Interviewer: The site features a phenylalanine on a loop of the target, a putative predicted ATPase from Helicobacter, possibly just one domain of it.

The target sequence is MWDVILEEGFTNATMTQEIFPRFHALNASKIYFYGSTKVGKSACALGIAHAFKHPIYIDGSDARLDFNALKETLIKLHVEGRMDILIAKHCPKDIFLPPLEPIILIGYTPSAPKNFMSKSIWPLRFQEFALLQKKEPNNTLLARFLKEGNLPETLHMSPTQRVRRKQEIYALFLGNQLPIFKALLRFQSLSVTTHHLYIQLKKILKISKDKLYEFMQFLQASQSILCVPPLESNLMSPKKLYFCDFALPYAFSHTHPLPPVFENMVALELRQYFYQLFYEDSWLIGRRATETFCFLPWAFPTNLETRIDHLLKHCTFQITHIYIITINFEGSGVINTRTYHAYSFTTFALEILPTLLAN

The starting minibinder is MSEKEMEKLEKFLEWFFNYQEKAFSEAEPEDLDLLVDFFKEILEYALRNIFKVSEELFEEIMKEYFEKAEELKREKQ

A model of the two together, with the target as the first chain:
């Protein structure tokens, strides 16, 4: 009775997921979503499939699945007109795919099958987080985002439930490599090389150099981390280390300094709007067409001019725009003939960034 | 700490407590403990890393912070 089990799969999945549609299946008939654990890949797919009469959802981790029998069942459902969209999550590479359109596949890394359009999925942006809270953006909403993080599943959980659930999520995702991942958290928002990480981590963990390099490659490929290079980089240049879940220190450490978490949050928000990010000292750098944007992801009113003056004196590149991202301070001014704009993160993420990208 | 550095600290504290007061006035009661932790982290960071105040001054300012935070919580309840 696999056809009955598969037909119920979509309904069961939608009962446990918050739907947050990001992509239109009508723009591509074959889509491969990839990204880190629990970032909302399934929610995107379920949101698309909600418009169909006969959606089939397969979770490759379901122990009840018999992949030998699955082929015959999919053929039957297709021939009988009982399937008009297929979603297959974390299934074997050799899974049978019927001659059906649309098909949505879900994985961790950018390894799309032939003829599939790859789409990377990041955790919630602040705008998406705000919409899910159904409240006016305010200082409480920013505090929640920083402390609770950006994973859709852990929204509306109590603090204790959220910590337990995040620990479970990453234990299942990383297995015996979880201790290595936890040890990386102290380097959040710091510029590091993998070699430097190896030297530091071997003091507290039994780890080979090759295993760390392979693990870092996997974390980057799955978008579990974001490594931002300096503007003038080479293979040996240190990269700023950011996590896709910027609030991880609140679940895995009893030391969780706010500035690294805030910078990580800003970097992820910018990554959604800039194809490439770079850093120069404490500044994040985005480029679009002929424009260069400099973002300071943590500032107080009392030291702002010093920070900007240092950038202007020491930069080796043309600067088009200067933005200061703060907790709540807003304003503009001129330093050394250069205009700058300071925005609270709330205003920046909800109003400024979307406007910059409308063109 | 020099007179100029003390002036900068006092200006920062004025900004900080105004920001805290506004945020607490906007908040729902169930979010007040979150805000206490949020503002505590901001203040601790600034005092230790930006202004690098003495331990004695740090303890004095943090005591004032928690007293003000409790007052603001009571006003919301």
């Amino acid at each position: 009775m696999w056809d009955v089990i598969l037909e119920e799969g979509f309904t069961n999945a939608t009962m446990t997921q918050e739907i947050f549609p990001r992509f239109h299946a009508l723009n591509a008939s074959k889509i491969y979503f990839y990204g880190s654990t629990k970032v909302g890949k399934s929610a995107c797919a379920l949101g698309i499939a909600h418009a169909f009469k006969h959606p089939i959802y397969i979770d490759g981790s379901d122990a009840r699945l018999d992949f030998n029998a699955l082929k015959e069942t999919l053929i039957k459902l297709h021939v009988e007109g009982r399937m008009d969209i297929l979603i297959a999550k974390h299934c074997p590479k050799d899974i049978f795919l019927p001659p059906l359109e649309p098909i949505i596949l879900i994985g961790y890394t950018p390894s799309a099958p032939k003829n599939f359009m790859s789409k990377s999925i990041w955790p919630l942006r602040f705008q998406e987080f705000a919409l899910l809270q159904k409240k006016e953006p305010n200082n409480t909403l920013l505090a929640r985002f920083l402390k609770e993080g950006n994973l859709p599943e852990t929204l509306h959980m109590s603090p204790t439930q959220r910590v337990r659930r995040k620990q479970e999520i990453y234990a299942l995702f990383l297995g015996n490599q979880l201790p290595i991942f936890k040890a990386l958290l102290r380097f959040q928002s710091l510029s590091v090389t993998t070699h430097h990480l190896y030297i530091q981590l071997k003091k507290i963990l039994k780890i080979s150099k090759d295993k760390l390099y392979e693990f870092m490659q996997f974390l980057q490929a799955s978008q579990s981390i974001l490594c931002v290079p300096p503007l003038e980089s080479n293979l040996m240049s240190p990269k700023k280390l950011y996590f896709c879940d910027f609030a991880l220190p609140y679940a895995f450490s009893h030391t969780h300094p706010l500035p690294p978490v805030f910078e990580n949050m800003v970097a992820l928000e910018l990554r959604q709007y800039f194809y490439q990010l770079f850093y120069e000292d404490s500044w994040l750098i985005g480029r679009r067409a002929t424009e260069t944007f400099c973002f300071l992801p943590w500032a107080f009113p009392t030291n702002l001019e010093t920070r900007i003056d240092h950038l202007l004196k020491h930069c080796t590149f043309q600067i088009t725009h200067i933005y200061i991202i703060t907790i709540n301070f807003e304003g503009s001014g001129v330093i050394n003939t250069r205009t700058y704009h300071a925005y609270s993160f709330t205003t920046f993420a909800l109003e400024i960034l979307p406007t910059l990208l409308a063109n | 700490m020099s007179e100029k550095e003390m002036e900068k600290l006092e200006k920062f504290l004025e900004w900080f407590f105004n920001y805290q007061e506004k945020a607490f006035s906007e908040a729902e009661p169930e979010d007040l403990d979150l805000l206490v932790d949020f503002f505590k982290e901001i203040l601790e960071y600034a005092l230790r890393n930006i202004f690098k105040v003495s331990e004695e001054l740090f303890e004095e300012i943090m005591k004032e912070y928690f007293e003000k935070a409790e007052e603001l919580k009571r006003e919301k309840q």

How do they meet?

Designer: That residue, Phe300, touches the binder's Phe12 and Trp15 on helix 1, and Ile42, Tyr45 and Ile50 on helix 2. Helix 2 also lies against a target helix bearing Ala143, Arg144 and Lys147. Residues numbered above 77 are the target's. Every structure and outcome here is computed, not measured.

Interviewer: The first candidate combines Y19M, L34W, L35K and F38L. Does that raise, lower or preserve binding?

Designer: It sharply lowers predicted binding, and no reliable pose emerges. Originally, Leu34 rests on the target's Ala143, Arg144 and Lys147, and Phe38 on Ala143, Leu146, Leu258 and Ile327. Tryptophan may crowd that surface, but the mutations cannot be judged separately.

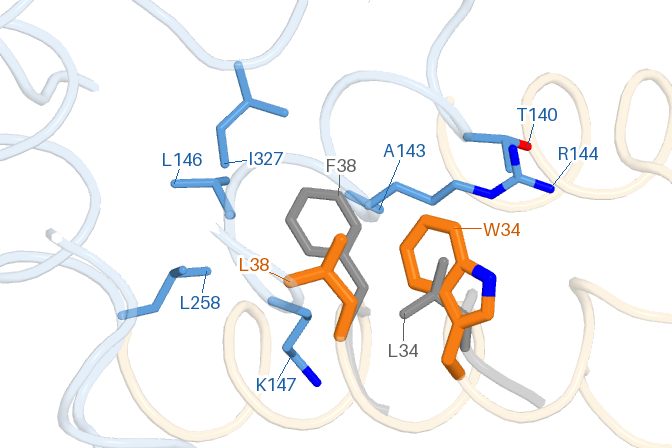
L34W and F38L laid onto the earlier pose near Ala143 and Lys147, with old side chains gray, new ones orange and target residues blue. Throughout, dashed lines are the polar contacts of just the one model drawn; the text goes by what most predictions agree on, which may be fewer bonds.

Interviewer: Would Y19D mature affinity?

Designer: Yes, predicted affinity improves, making this the running best. On helix 1, Tyr19 lies against the target's Asn139, Ile327 and Asn328. Aspartate keeps only Asn328, but hydrogen-bonds to it. That bond may help, though contacts also come and go elsewhere, leaving the cause uncertain.

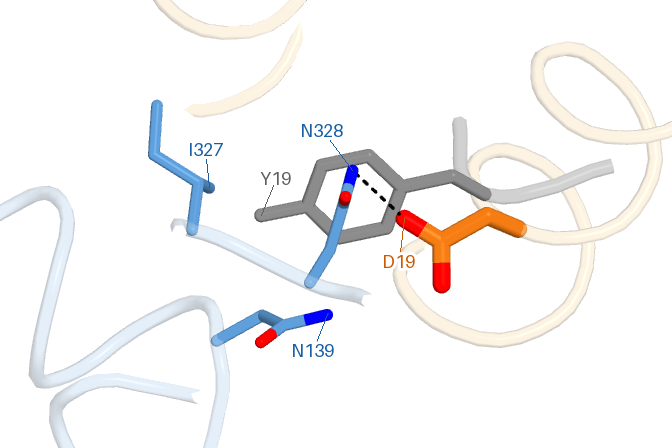
Y19D beside the target's Asn139, Ile327 and Asn328.

Interviewer: Are E30S, F38R, E41Q and A46I together likely to be harmful?

Designer: Yes, likely very harmful, with no trustworthy pose. They remove the acids that pair Glu30 with the target's Lys135 and Glu41 with Lys147. They also put arginine where Phe38 meets a nonpolar patch. Either could be costly.

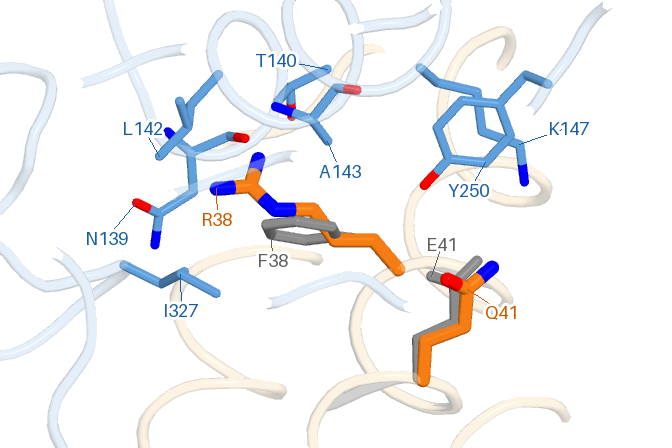
F38R and E41Q laid onto the earlier pose near Ala143, Lys147 and Ile327.

Interviewer: What does Y45D do to binding?

Designer: It preserves it in the prediction, so the running best stays. Tyr45 covers the target's Pro259, Trp298 and Phe300. Aspartate gives up Phe300 but adds a hydrogen bond to Trp298, plausibly an even trade.

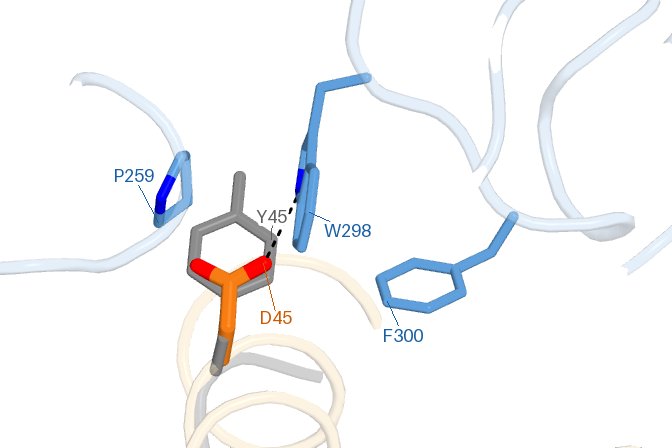
Y45D beside the target's Pro259, Trp298 and Phe300.

Interviewer: Is E44D an affinity-maturing mutation?

Designer: No, computed affinity stays flat, and it is not kept. Neither acid at this helix 2 position makes lasting contact with the target.

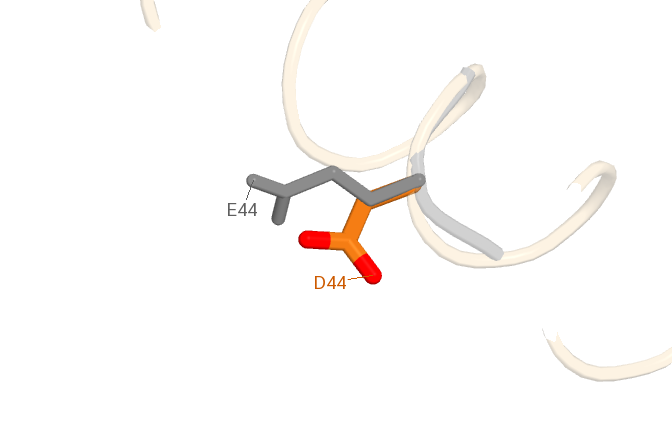
E44D, with no target residue close enough to draw.

Interviewer: Would A23L, D31Q, L34R and F38Y hurt?

Designer: Yes, predicted binding falls steeply, and the pose becomes uncertain. Asp31 forms salt bridges with the target's Lys135 and Arg144, which glutamine cannot. Arginine at 34 would also bring positive charge near Arg144 and Lys147. Both are suspects, neither isolated.

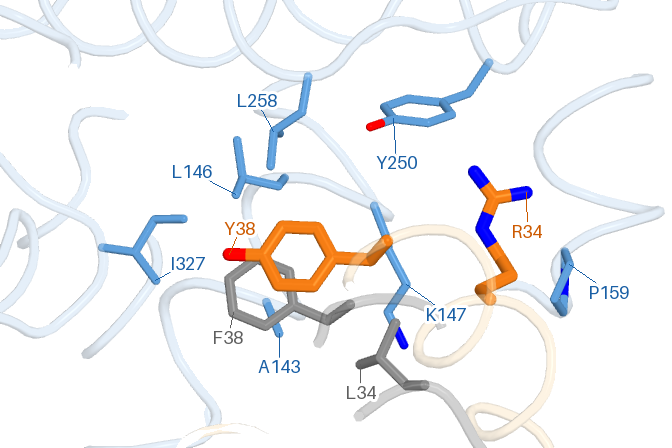
F38Y and L34R near the target's Ala143, Lys147 and Leu258.

Interviewer: Does pairing Y45D with I50D raise or lower binding?

Designer: Neither: predicted binding holds, and the running best is unchanged. Asp45 now touches only the target's Pro259. Ile50 merely grazes Thr302 and Asn303, whereas Asp50 lies against Phe300. The gains and losses seem to balance.

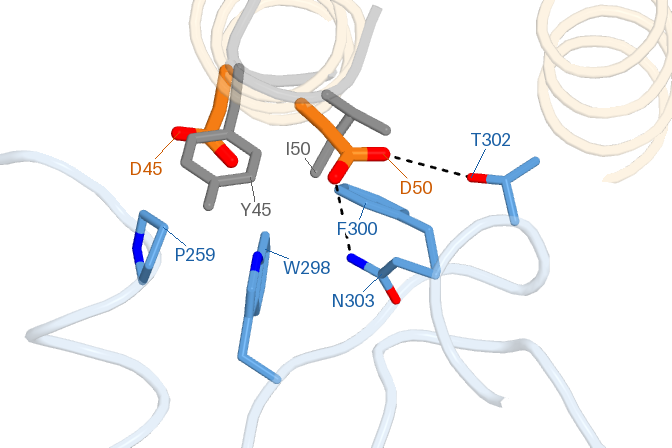
Y45D and I50D near the target's Pro259, Trp298, Phe300 and Asn303.

Interviewer: Would E41L mature affinity?

Designer: No, modelled affinity is about level, so Glu41 stays. Leucine exchanges the salt bridge with the target's Lys147 for nonpolar contact with Leu258, while Glu30 and Asp31 lose their pairing with Lys135. Those bridges appear dispensable here.

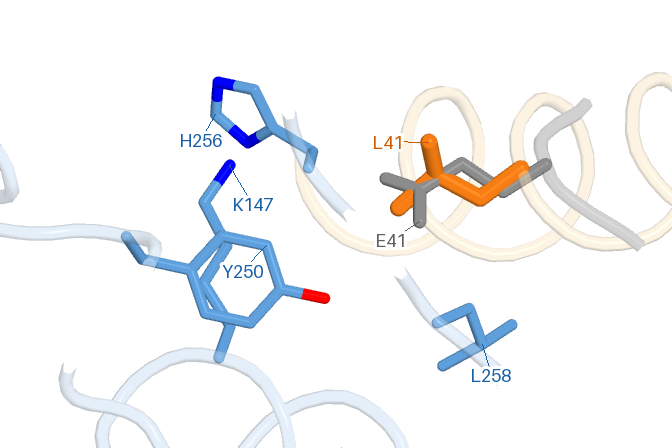
E41L near the target's Lys147 and Leu258.

Interviewer: Are F38V, Y45D, A46G and I50D likely to do harm?

Designer: No, they are likely very beneficial, and all enter the running best. Val38 retains only the target's Ala143 from phenylalanine's broad patch, and Gly46, like alanine, just brushes Phe300. Asp45 hydrogen-bonds to Trp298 and Asp50 to Asn303, both touching Phe300. Glu41 gains a hydrogen bond to the Leu258 backbone.

The two aspartates were neutral as a pair, so the gain seems to need F38V, A46G or both. Perhaps smaller side chains let helix 2 settle more favorably.

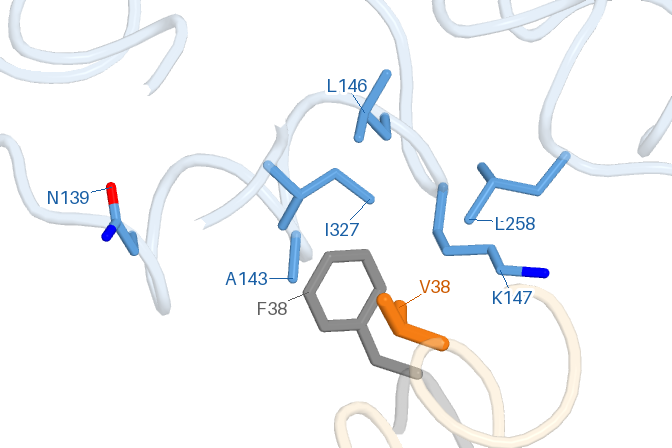
F38V near the target's Ala143, Leu146, Leu258 and Ile327.

Interviewer: How does D50T affect binding?

Designer: It lowers predicted binding, so Asp50 stays. Threonine loses the hydrogen bond to the target's Asn303 and only skims Phe300, which Asp45 also stops touching. Aspartate's carboxylate probably helps secure this end of helix 2.

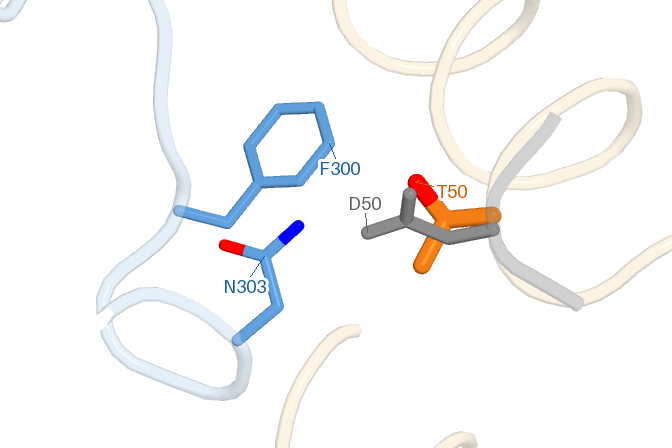
D50T beside the target's Phe300 and Asn303.

Interviewer: Would A27G with D50G count as affinity maturation?

Designer: No, predicted affinity erodes badly. Loop residue 27 scarcely reaches the target's Thr140 either way. Gly50 abandons Phe300 and Asn303, and Asp45 loses Pro259. That fits the threonine result, although added flexibility from either glycine could contribute.

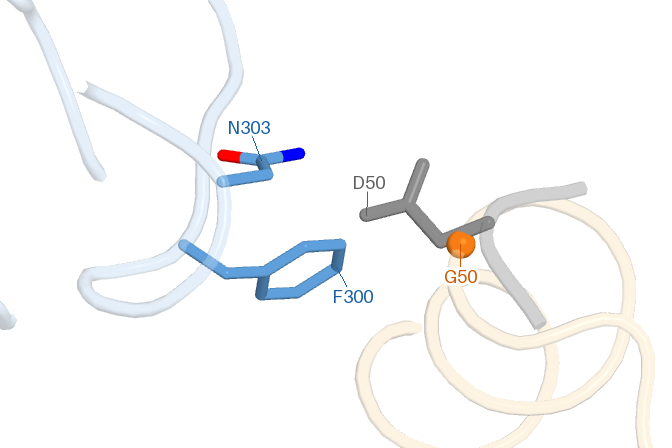
D50G near the target's Phe300 and Asn303.

Interviewer: Should we expect harm from E30L, V38E, E41Y and D50N?

Designer: Yes, severe harm is predicted, with no dependable pose. Glutamate brings charge to where Val38 meets the target's Ala143, and tyrosine replaces the acid bonded to the Leu258 backbone. Asn50 could still hydrogen-bond, but its own effect is unknown.

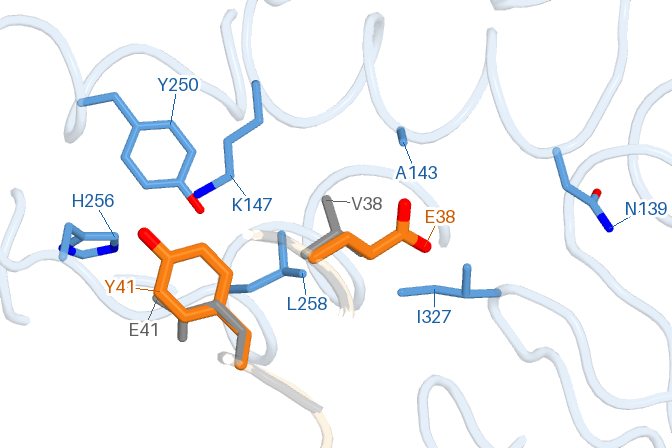
E41Y and V38E laid onto the earlier pose near Ala143, Lys147 and Leu258.

Interviewer: Which way do E14N, V38I, D45Y and Y65F move binding?

Designer: Far down, in the prediction. Positions 14 and 65 stay clear of the target. Ile38 adds contact with Lys147 and Leu258, while Tyr45 keeps aspartate's neighbors but loses the Trp298 hydrogen bond. Tyrosine and aspartate were interchangeable earlier, so that bond may matter only in this setting, or the bulk at 38 may interfere. The contacts don't settle it.

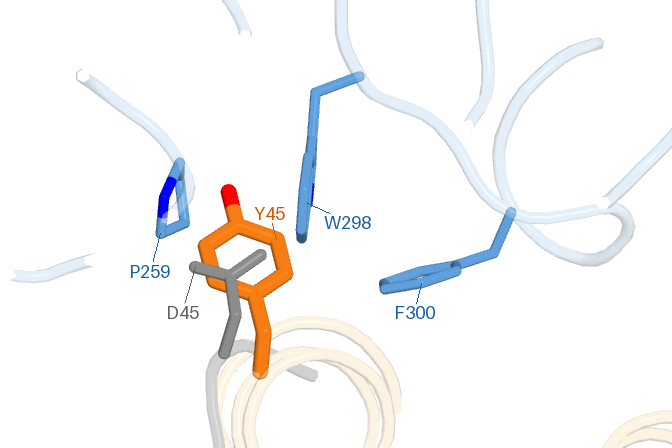
D45Y beside the target's Pro259, Trp298 and Phe300.

Interviewer: Do A27E, L34H, E41N and D50L mature affinity?

Designer: No, expected affinity drops heavily, and no convincing pose forms. Histidine is more polar than Leu34, which rests on the target's Ala143, Arg144 and Lys147. Leu50 cannot hydrogen-bond to Asn303, and the shorter Asn41 may miss Leu258. The blame could be shared.

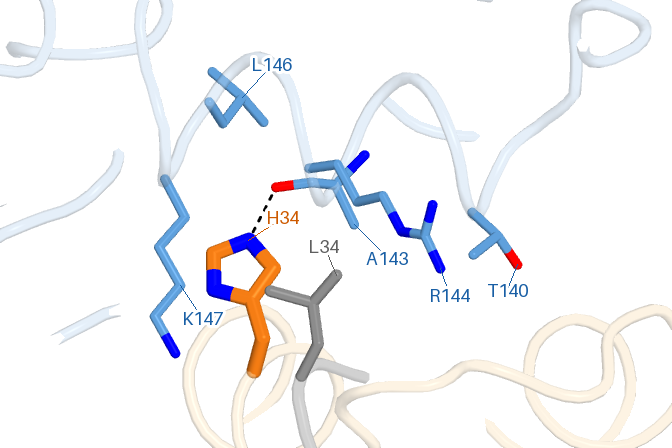
L34H near the target's Ala143, Arg144 and Lys147.

Interviewer: Is D19F with K22E likely to be harmful?

Designer: No, likely beneficial, and it becomes the running best. Phe19 gives up aspartate's hydrogen bond but spans the target's Asn139, Ile327 and Asn328, and Trp15 now hydrogen-bonds to Asn328. Residue 22 makes no lasting contact either way. The ring's packing may help, but aspartate earlier beat tyrosine, so no simple aromatic preference follows, and K22E may contribute.

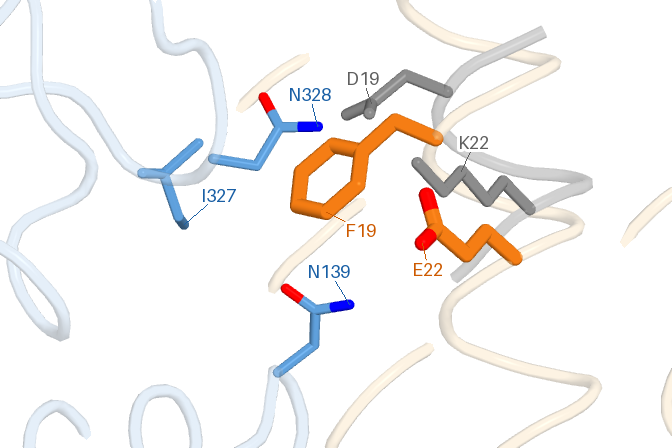
D19F and K22E, with the target's Asn139, Ile327 and Asn328.

Interviewer: Which design is best overall?

Designer: That one, carrying Y19F, K22E, F38V, Y45D, A46G and I50D. It has a confidently modelled interface and is predicted to bind far better than the start.

Its sequence is MSEKEMEKLEKFLEWFFNFQEEAFSEAEPEDLDLLVDVFKEILEDGLRNDFKVSEELFEEIMKEYFEKAEELKREKQ

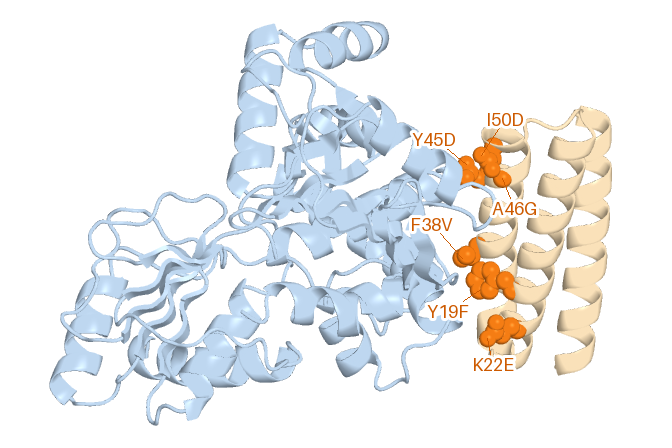
The final complex, with the target pale blue, the binder pale orange and side chains that differ from the start as orange spheres.

Interviewer: What does this target want from a binder?

Designer: The predictions favor aromatic binder residues at 12 and 15 against the target's Phe300, and nonpolar ones at 34, 38 and 42 along Ala143 and Ile327. Small Val38 and Gly46 do well alongside aspartates at 45 and 50, which hydrogen-bond to Trp298 and Asn303. Asp50 has the most direct support, from a single substitution. Acids at 31 and 37 complement Arg144 and Lys147 in the best design. Position 19 accepts aspartate or phenylalanine depending on context, while 41 and 44 tolerate the single substitutions tried.

The predictions argue against removing Asp50. They also caution against replacing Leu34 with bulky or polar residues, or putting charge at 38, though those mutations appear only in groups.